Client: The target is an F-box associated domain-containing protein from Caenorhabditis nigoni.

Target sequence: MNIDVYRKTNNRKVDSVGSLLPLVYGSSTRCLLFRIHGVHQSTIASSSPHKYEFVLESIHNYIMDLFGTSMEYDWKMYTNDKKLSIPQLQNLSGCAIIQYQNFVDWVELELEEHFFSSSPVLKWIHMQIGSLKEFSPDSKFYMTESIDIFKIDGVLDLLRYFQGRQAFLNACRYESSDFIEFVKRWKSGNAFQKLEYFYCNDHCSYESMENEVLNAVAKYIDTTKKPPTHTLPLVHVCIDNKPNTNPITSYAYVVRETDGHVASILFQETMFRFGVWDKTEEEFLAMVE

Starting minibinder: MLEFIFFKDGKVIEVKTTEVNVELTDEIIELLNELVYLVASGDDEDDQERIKEIVEELKRLIH

In silico complex, binder last:
């Protein structure tokens, strides 16, 4: 079970297990824990099964009505359900979906078709899932500023449609032609204008694709010199508290036609990394030792 | 920060807010806890009426 039982102790001697105990895994438990950070008082309530989604939305609506529209929300779900309905929360900022790690067959996750069209553009999405049913190419999903998805199987075409700042994909299956198209589109300035960092990884080695891709698109720093290291603050810092993207130190780079800005490219073992510098080629080469 | 944790049928849903813009007095905290309890557990007309009273009082206290 990757969920802790949440209980807040307070000075009122309510340390004993009450009539409602949030339970782990597979239980038919229907309860709500409410707490305020830094406050000892908390609330545990039972909800009937048919009210569950209404309760979450109702509480959200009351809180928005009381505290105003500047408040943002992060939503996180741990579930093994195949089809999910994400609540339509005003000012939703980030979303996480984590399927339980059991070795029953991983199920393709399907999000309700209209969630993204009806929601604000998210700052971040995090998923740990088996696979994901594809979104249409015009989905607001691709506009998310930071997307971090670990999946076991399937293809999520972020390399083609991502419009945000930072993307991290584990267990994706791309071919050399996919990377070549991605880089050429970035170089043209017609796509990926907000892109800062793109990471993807596959169980198969991407390193074998390096020569084909880089020979098609890349320029190189003189091999007698030392390339600069690219790293950026993360848009969304996940649970492990790493504040920055994993570094890229690479001789290979590309230049964007519209503004002369540079991106570093690295194929290493099973990984592909693409890091955009806020620097022209001249500025970038001035940092080479 | 307000935190709501729902447990249902092997699911856990966490909802977290950013920091609230107002000072949370003991009176506001008690009313918020009662509101959440009634919204989650309440099932009759008296509960719904109490919810309305709590919301009106919270609005006066918070602005």

Consultant: Every structure and binding outcome here comes from computation rather than experiment.

Client: Does Phe4His in the binder improve binding, or is it a liability?

Consultant: It's a predicted liability. On the binder's first strand, Phe4 rests against target Leu32, Phe34, Ile59 and Ile63. Histidine finds no lasting contact and the binder shifts, probably because a polar ring suits this greasy patch poorly.

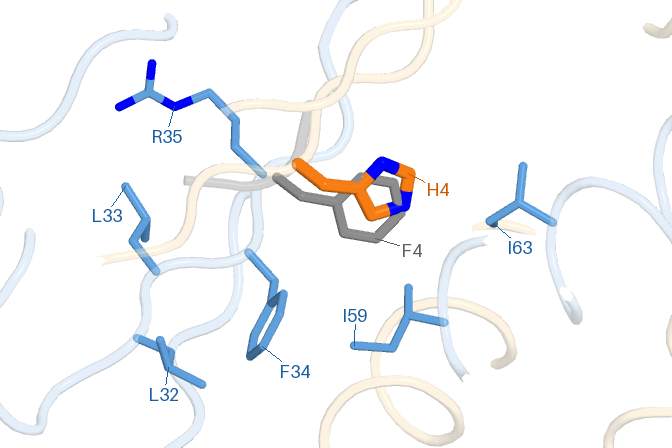
Phe4His near target Leu32, Phe34, Ile59 and Ile63, with the old side chain gray, the new one orange and the target blue. Here and below, any dashes link polar atoms that lie close in one sampled model; the discussion ignores those that don't recur across predictions.

Client: Up, down or flat: how does Ile5Thr with Thr18Val affect binding?

Consultant: Up, in the prediction. Position 5 keeps its backbone hydrogen bond to target Leu33 but stops packing there. On the second strand, position 18 trades hydrogen bonds with target Glu72 for packing against Ile63, Met71 and Tyr73. That nonpolar contact may explain the gain, though neither replacement is tested alone. Both carry forward as the incumbent, the best design so far.

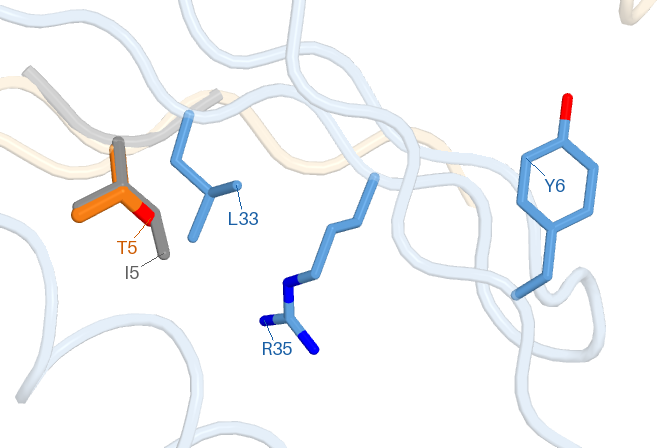
Ile5Thr beside target Leu33 and Arg35.

Client: After Val12Pro and Val15Ile, does the binder hold the target more or less avidly?

Consultant: Much less avidly, the model suggests. Both second-strand positions keep their contacts, and Ile15 adds packing on target Lys76 and Tyr78. However, binder Phe7 loses its backbone bond to target Cys31, hinting at disturbed strand pairing.

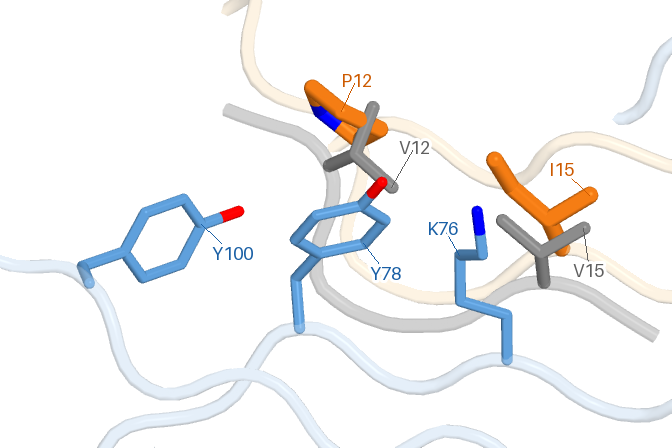
Val12Pro and Val15Ile near target Lys76, Tyr78 and Tyr100.

Client: Is Val12Pro alone an improvement or a liability?

Consultant: A large predicted liability. Proline still touches target Tyr78 and bonds to Tyr100, but binder residues 1, 2 and 4 each lose a contact. I infer that its rigid ring and missing amide hydrogen distort the strand.

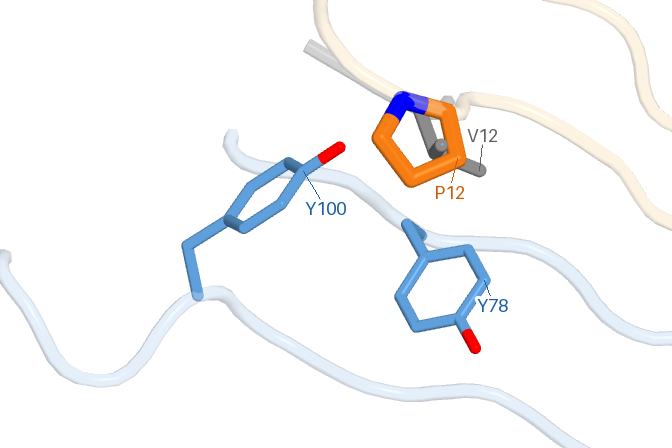
Val12Pro beside target Tyr78 and Tyr100.

Client: Up, down or flat for Ile13Thr?

Consultant: About flat, as computed. Packing against target Tyr52 becomes a hydrogen bond to it, and the backbone bond to target Tyr78 remains. The exchange seems roughly even, and the incumbent keeps Ile13.

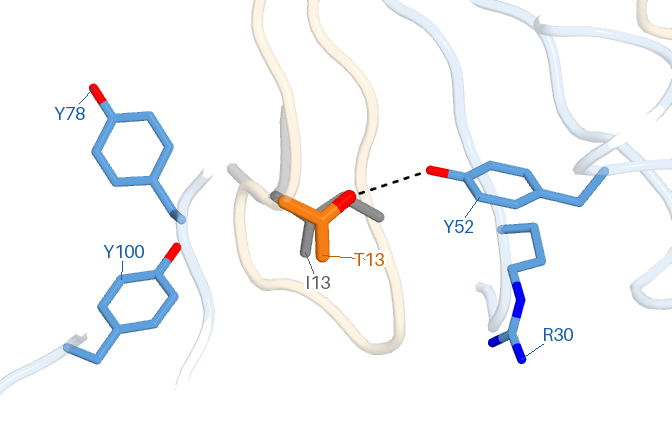
Ile13Thr near target Tyr52 and Tyr78.

Client: Is binding more or less avid after Phe4Tyr and Thr17Arg?

Consultant: Far less avid, by prediction. Tyr4 retains target Phe34, Ile59 and Ile63 but loses Leu32, while Arg17 preserves the backbone bond to target Asp74. A hydroxyl in the nonpolar patch may be costly, as histidine's polarity seems to be, but arginine could share the blame.

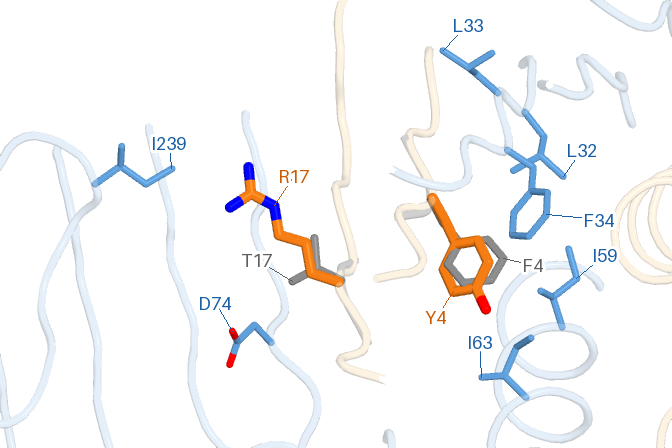
Phe4Tyr and Thr17Arg with target Leu32, Phe34, Ile59, Ile63 and Asp74.

Client: Does Leu2Tyr with Ser41Gln help binding or hurt it?

Consultant: It's predicted to hurt badly. Leu2 lies against target Phe34, Ile36 and Phe67. Tyrosine keeps only Phe34 of these, reaching Ile63 and hydrogen-bonding to His60 instead. On the binder's first helix, position 41 moves its hydrogen bond from the backbone of target Ser46 to Ala45. The binder shifts, perhaps to accommodate either larger side chain.

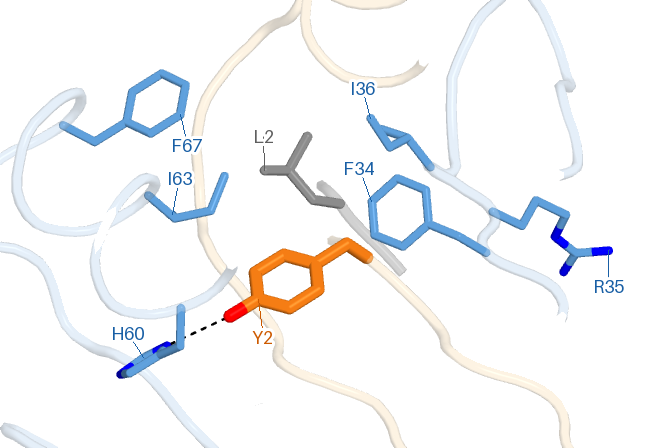
Leu2Tyr among target Phe34, Ile36, His60, Ile63 and Phe67.

Client: Up, down or flat with Ile13Leu and Ile62Met?

Consultant: Sharply down, in the model. Leu13 loses both the packing on target Tyr52 and the backbone bond to Tyr78. Met62, on the second helix, keeps target Phe67 and adds Leu66. Isoleucine and threonine both branch next to the backbone, which favors strands, so leucine may fit position 13 less well, though this step doesn't isolate it.

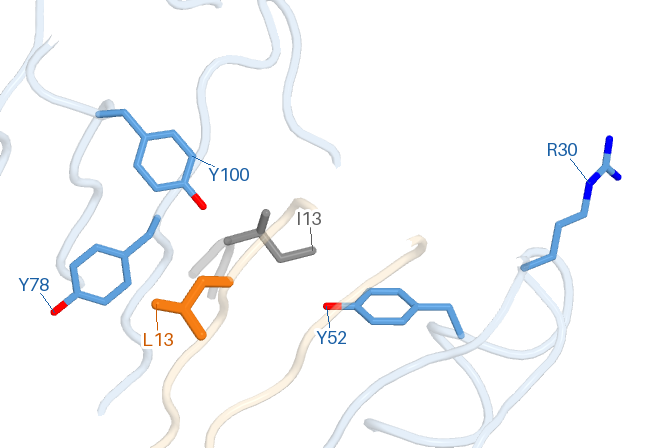
Ile13Leu near target Tyr52, Tyr78 and Tyr100.

Client: Does Val15Ile by itself make binding more or less avid?

Consultant: Less avid, the prediction says. The backbone bond to target Lys76 stays, and packing on Lys76 and Tyr78 appears. These contacts don't explain the drop.

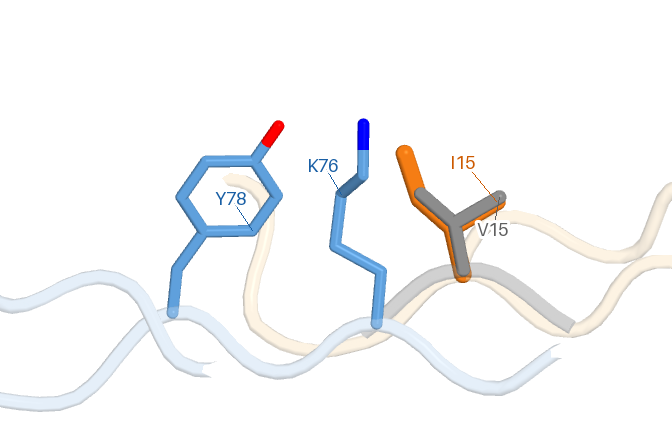
Val15Ile beside target Lys76 and Tyr78.

Client: Is Val36Ala an improvement or a liability?

Consultant: A severe liability, as modelled. From the first helix, Val36 contacts target Leu32 and Phe34, whereas alanine reaches only Phe34. The binder shifts, and its Glu3 loses a salt bridge to target Arg35. Valine's bulk probably helps seat the helix.

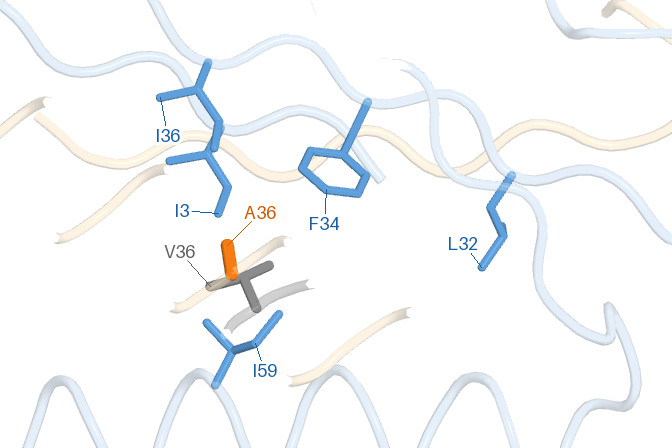
Val36Ala near target Leu32, Phe34 and Ile59.

Client: Up, down or flat for Glu3Asp plus Val15Thr?

Consultant: Far down, by computation. Asp3 keeps the salt bridge to target Arg35 but loses the backbone bond to it, while Thr15 stays bonded to target Lys76. Binder Asn33 also loses contacts with target Gln41 and Thr43. Aspartate is a poor strand former, a possible cause, but the two effects can't be separated.

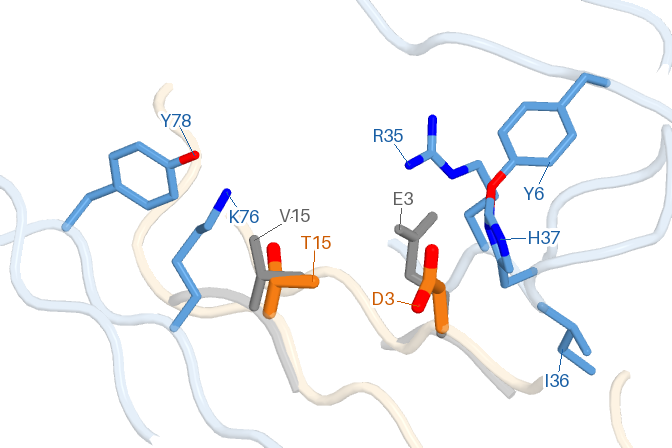
Glu3Asp and Val15Thr with target Arg35, Lys76 and Tyr78.

Client: More or less avid after Val12Gln and Val15Ile?

Consultant: The prediction is less avid. Gln12 keeps valine's contacts and adds a hydrogen bond to target Tyr78, while Ile15 packs on target Lys76. Val15Ile is already unfavorable alone, so glutamine may not be at fault, but it brings no rescue.

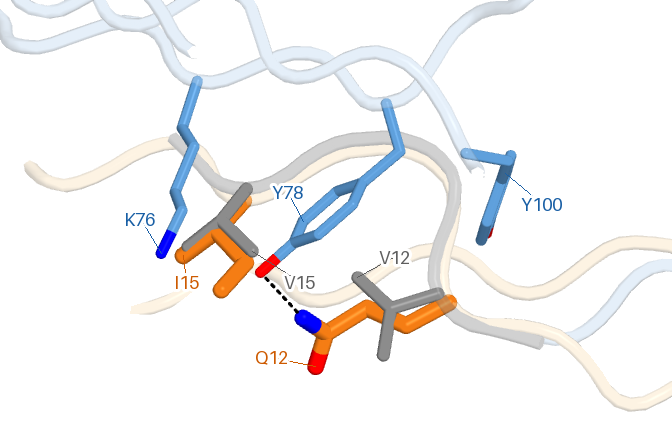
Val12Gln and Val15Ile near target Lys76, Tyr78 and Tyr100.

Client: Does Lys16Leu improve binding, or is it a liability?

Consultant: It improves predicted binding. On the second strand, Lys16 packs only on target Trp75, while leucine also reaches Ile63 and Tyr73. An uncharged, greasy side chain probably suits that cluster better. The binder shifts too, with Glu3 now backbone-bonded to target His37 and Thr5 to target Arg35. Leu16 joins the incumbent.

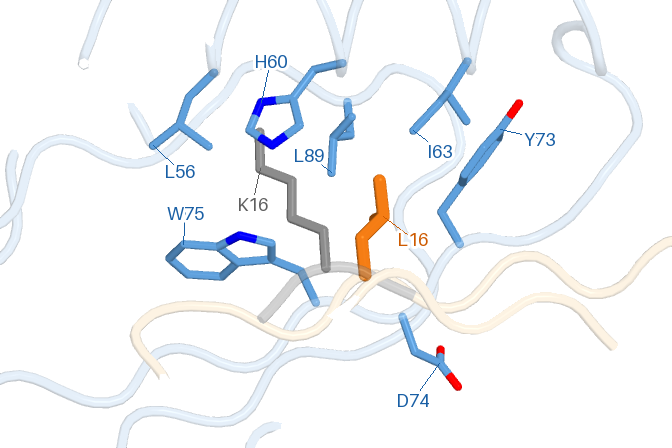
Lys16Leu among target Ile63, Tyr73 and Trp75.

Client: Up, down or flat with Val12Phe and Leu38Tyr?

Consultant: Down, the model says. Phe12 keeps valine's contacts with target Tyr78 and Tyr100, and helix position 38 has no persistent target contact either way. The new backbone bonds from binder Glu3 and Thr5 disappear, though the contacts don't show which replacement is responsible.

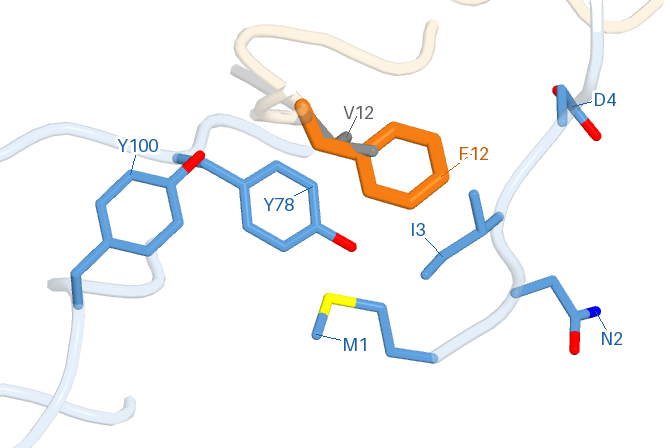
Val12Phe beside target Tyr78 and Tyr100.

Client: After Phe6His and Leu58Phe, is binding more or less avid?

Consultant: Less avid, as predicted. On the first strand, Phe6 nestles against target Leu32, Phe34, Leu56 and Ile59. Histidine leaves them for Arg30 and Tyr52, and the binder shifts. On the second helix, Phe58 keeps target Leu66 and adds Phe67. Losing the nonpolar anchor is the likelier cause, although it isn't tested alone.

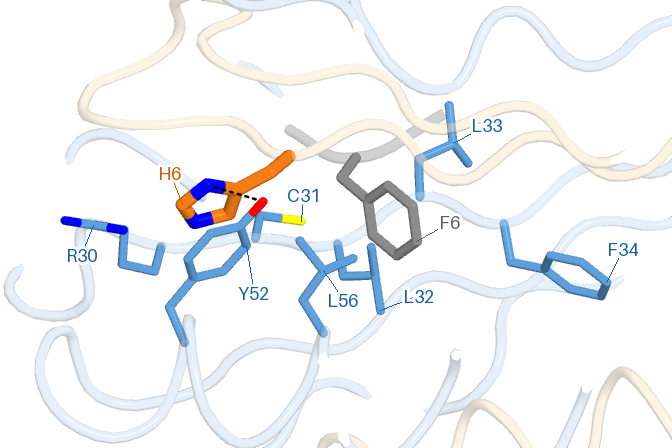
Phe6His near target Arg30, Leu32, Phe34, Tyr52 and Leu56.

Client: Is Lys8Ser with Ile29Trp a gain or a liability?

Consultant: A predicted liability. Lys8, on the first strand, sits near the like charge of target Arg30 but packs against it and Tyr52, whereas serine makes hardly any contact. On the first helix, Trp29 keeps target Val39 and adds Ile36 and Gln41. Lysine's packing may outweigh the repulsion, or tryptophan may be too bulky.

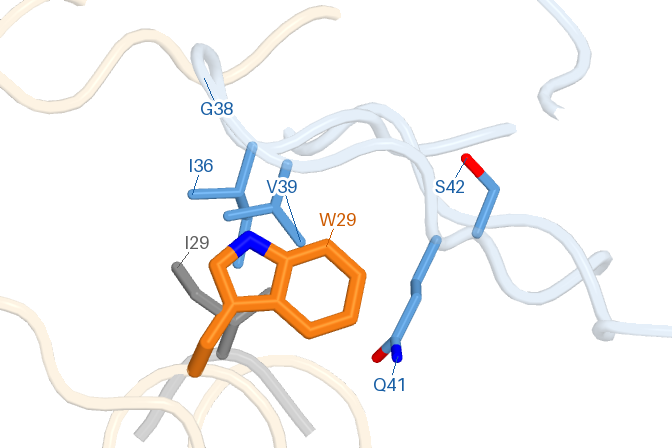
Ile29Trp near target Ile36, Val39 and Gln41.

Client: Which design is best overall?

Consultant: The incumbent carrying Ile5Thr, Lys16Leu and Thr18Val. Its predicted binding is far better than the starting design's, and its interface is modelled with confidence.

Final sequence: MLEFTFFKDGKVIEVLTVEVNVELTDEIIELLNELVYLVASGDDEDDQERIKEIVEELKRLIH

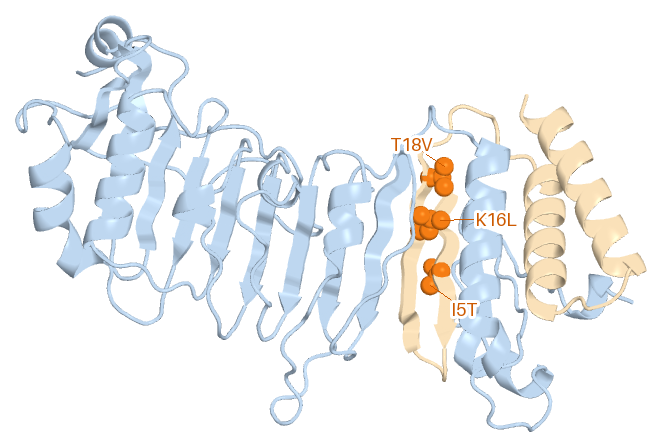
The whole final complex, with the target pale blue, the binder pale orange and the side chains that differ from the start as orange spheres.

Client: What does this target want from a binder?

Consultant: The predictions favor two strands that pair through their backbones with the target, one along Leu33 to His37 and the other along Glu72 to Tyr78. Between these target strands lies a nonpolar surface, which binder Phe4, Phe6 and Val36 cover around target Phe34, Ile59 and Ile63. Binder Leu16 and Val18 extend that cover toward target Met71, Tyr73 and Trp75, with the clearest evidence for leucine.

The binder's helices add hydrophobic contacts with target Tyr62, Leu66 and Phe67, while binder Asp9 and Lys59 form salt bridges to target Arg30 and Asp65. Valine remains the preferred choice at binder positions 12 and 15, and position 13 accepts isoleucine or threonine.

The predictions argue against proline at 12, isoleucine at 15, alanine at 36 and histidine at 4. Paired replacements also cast doubt on tyrosine at 2 or 4 and histidine at 6. Extra contacts alone don't reliably raise predicted binding, so favor well-fitting nonpolar side chains that leave the strands paired.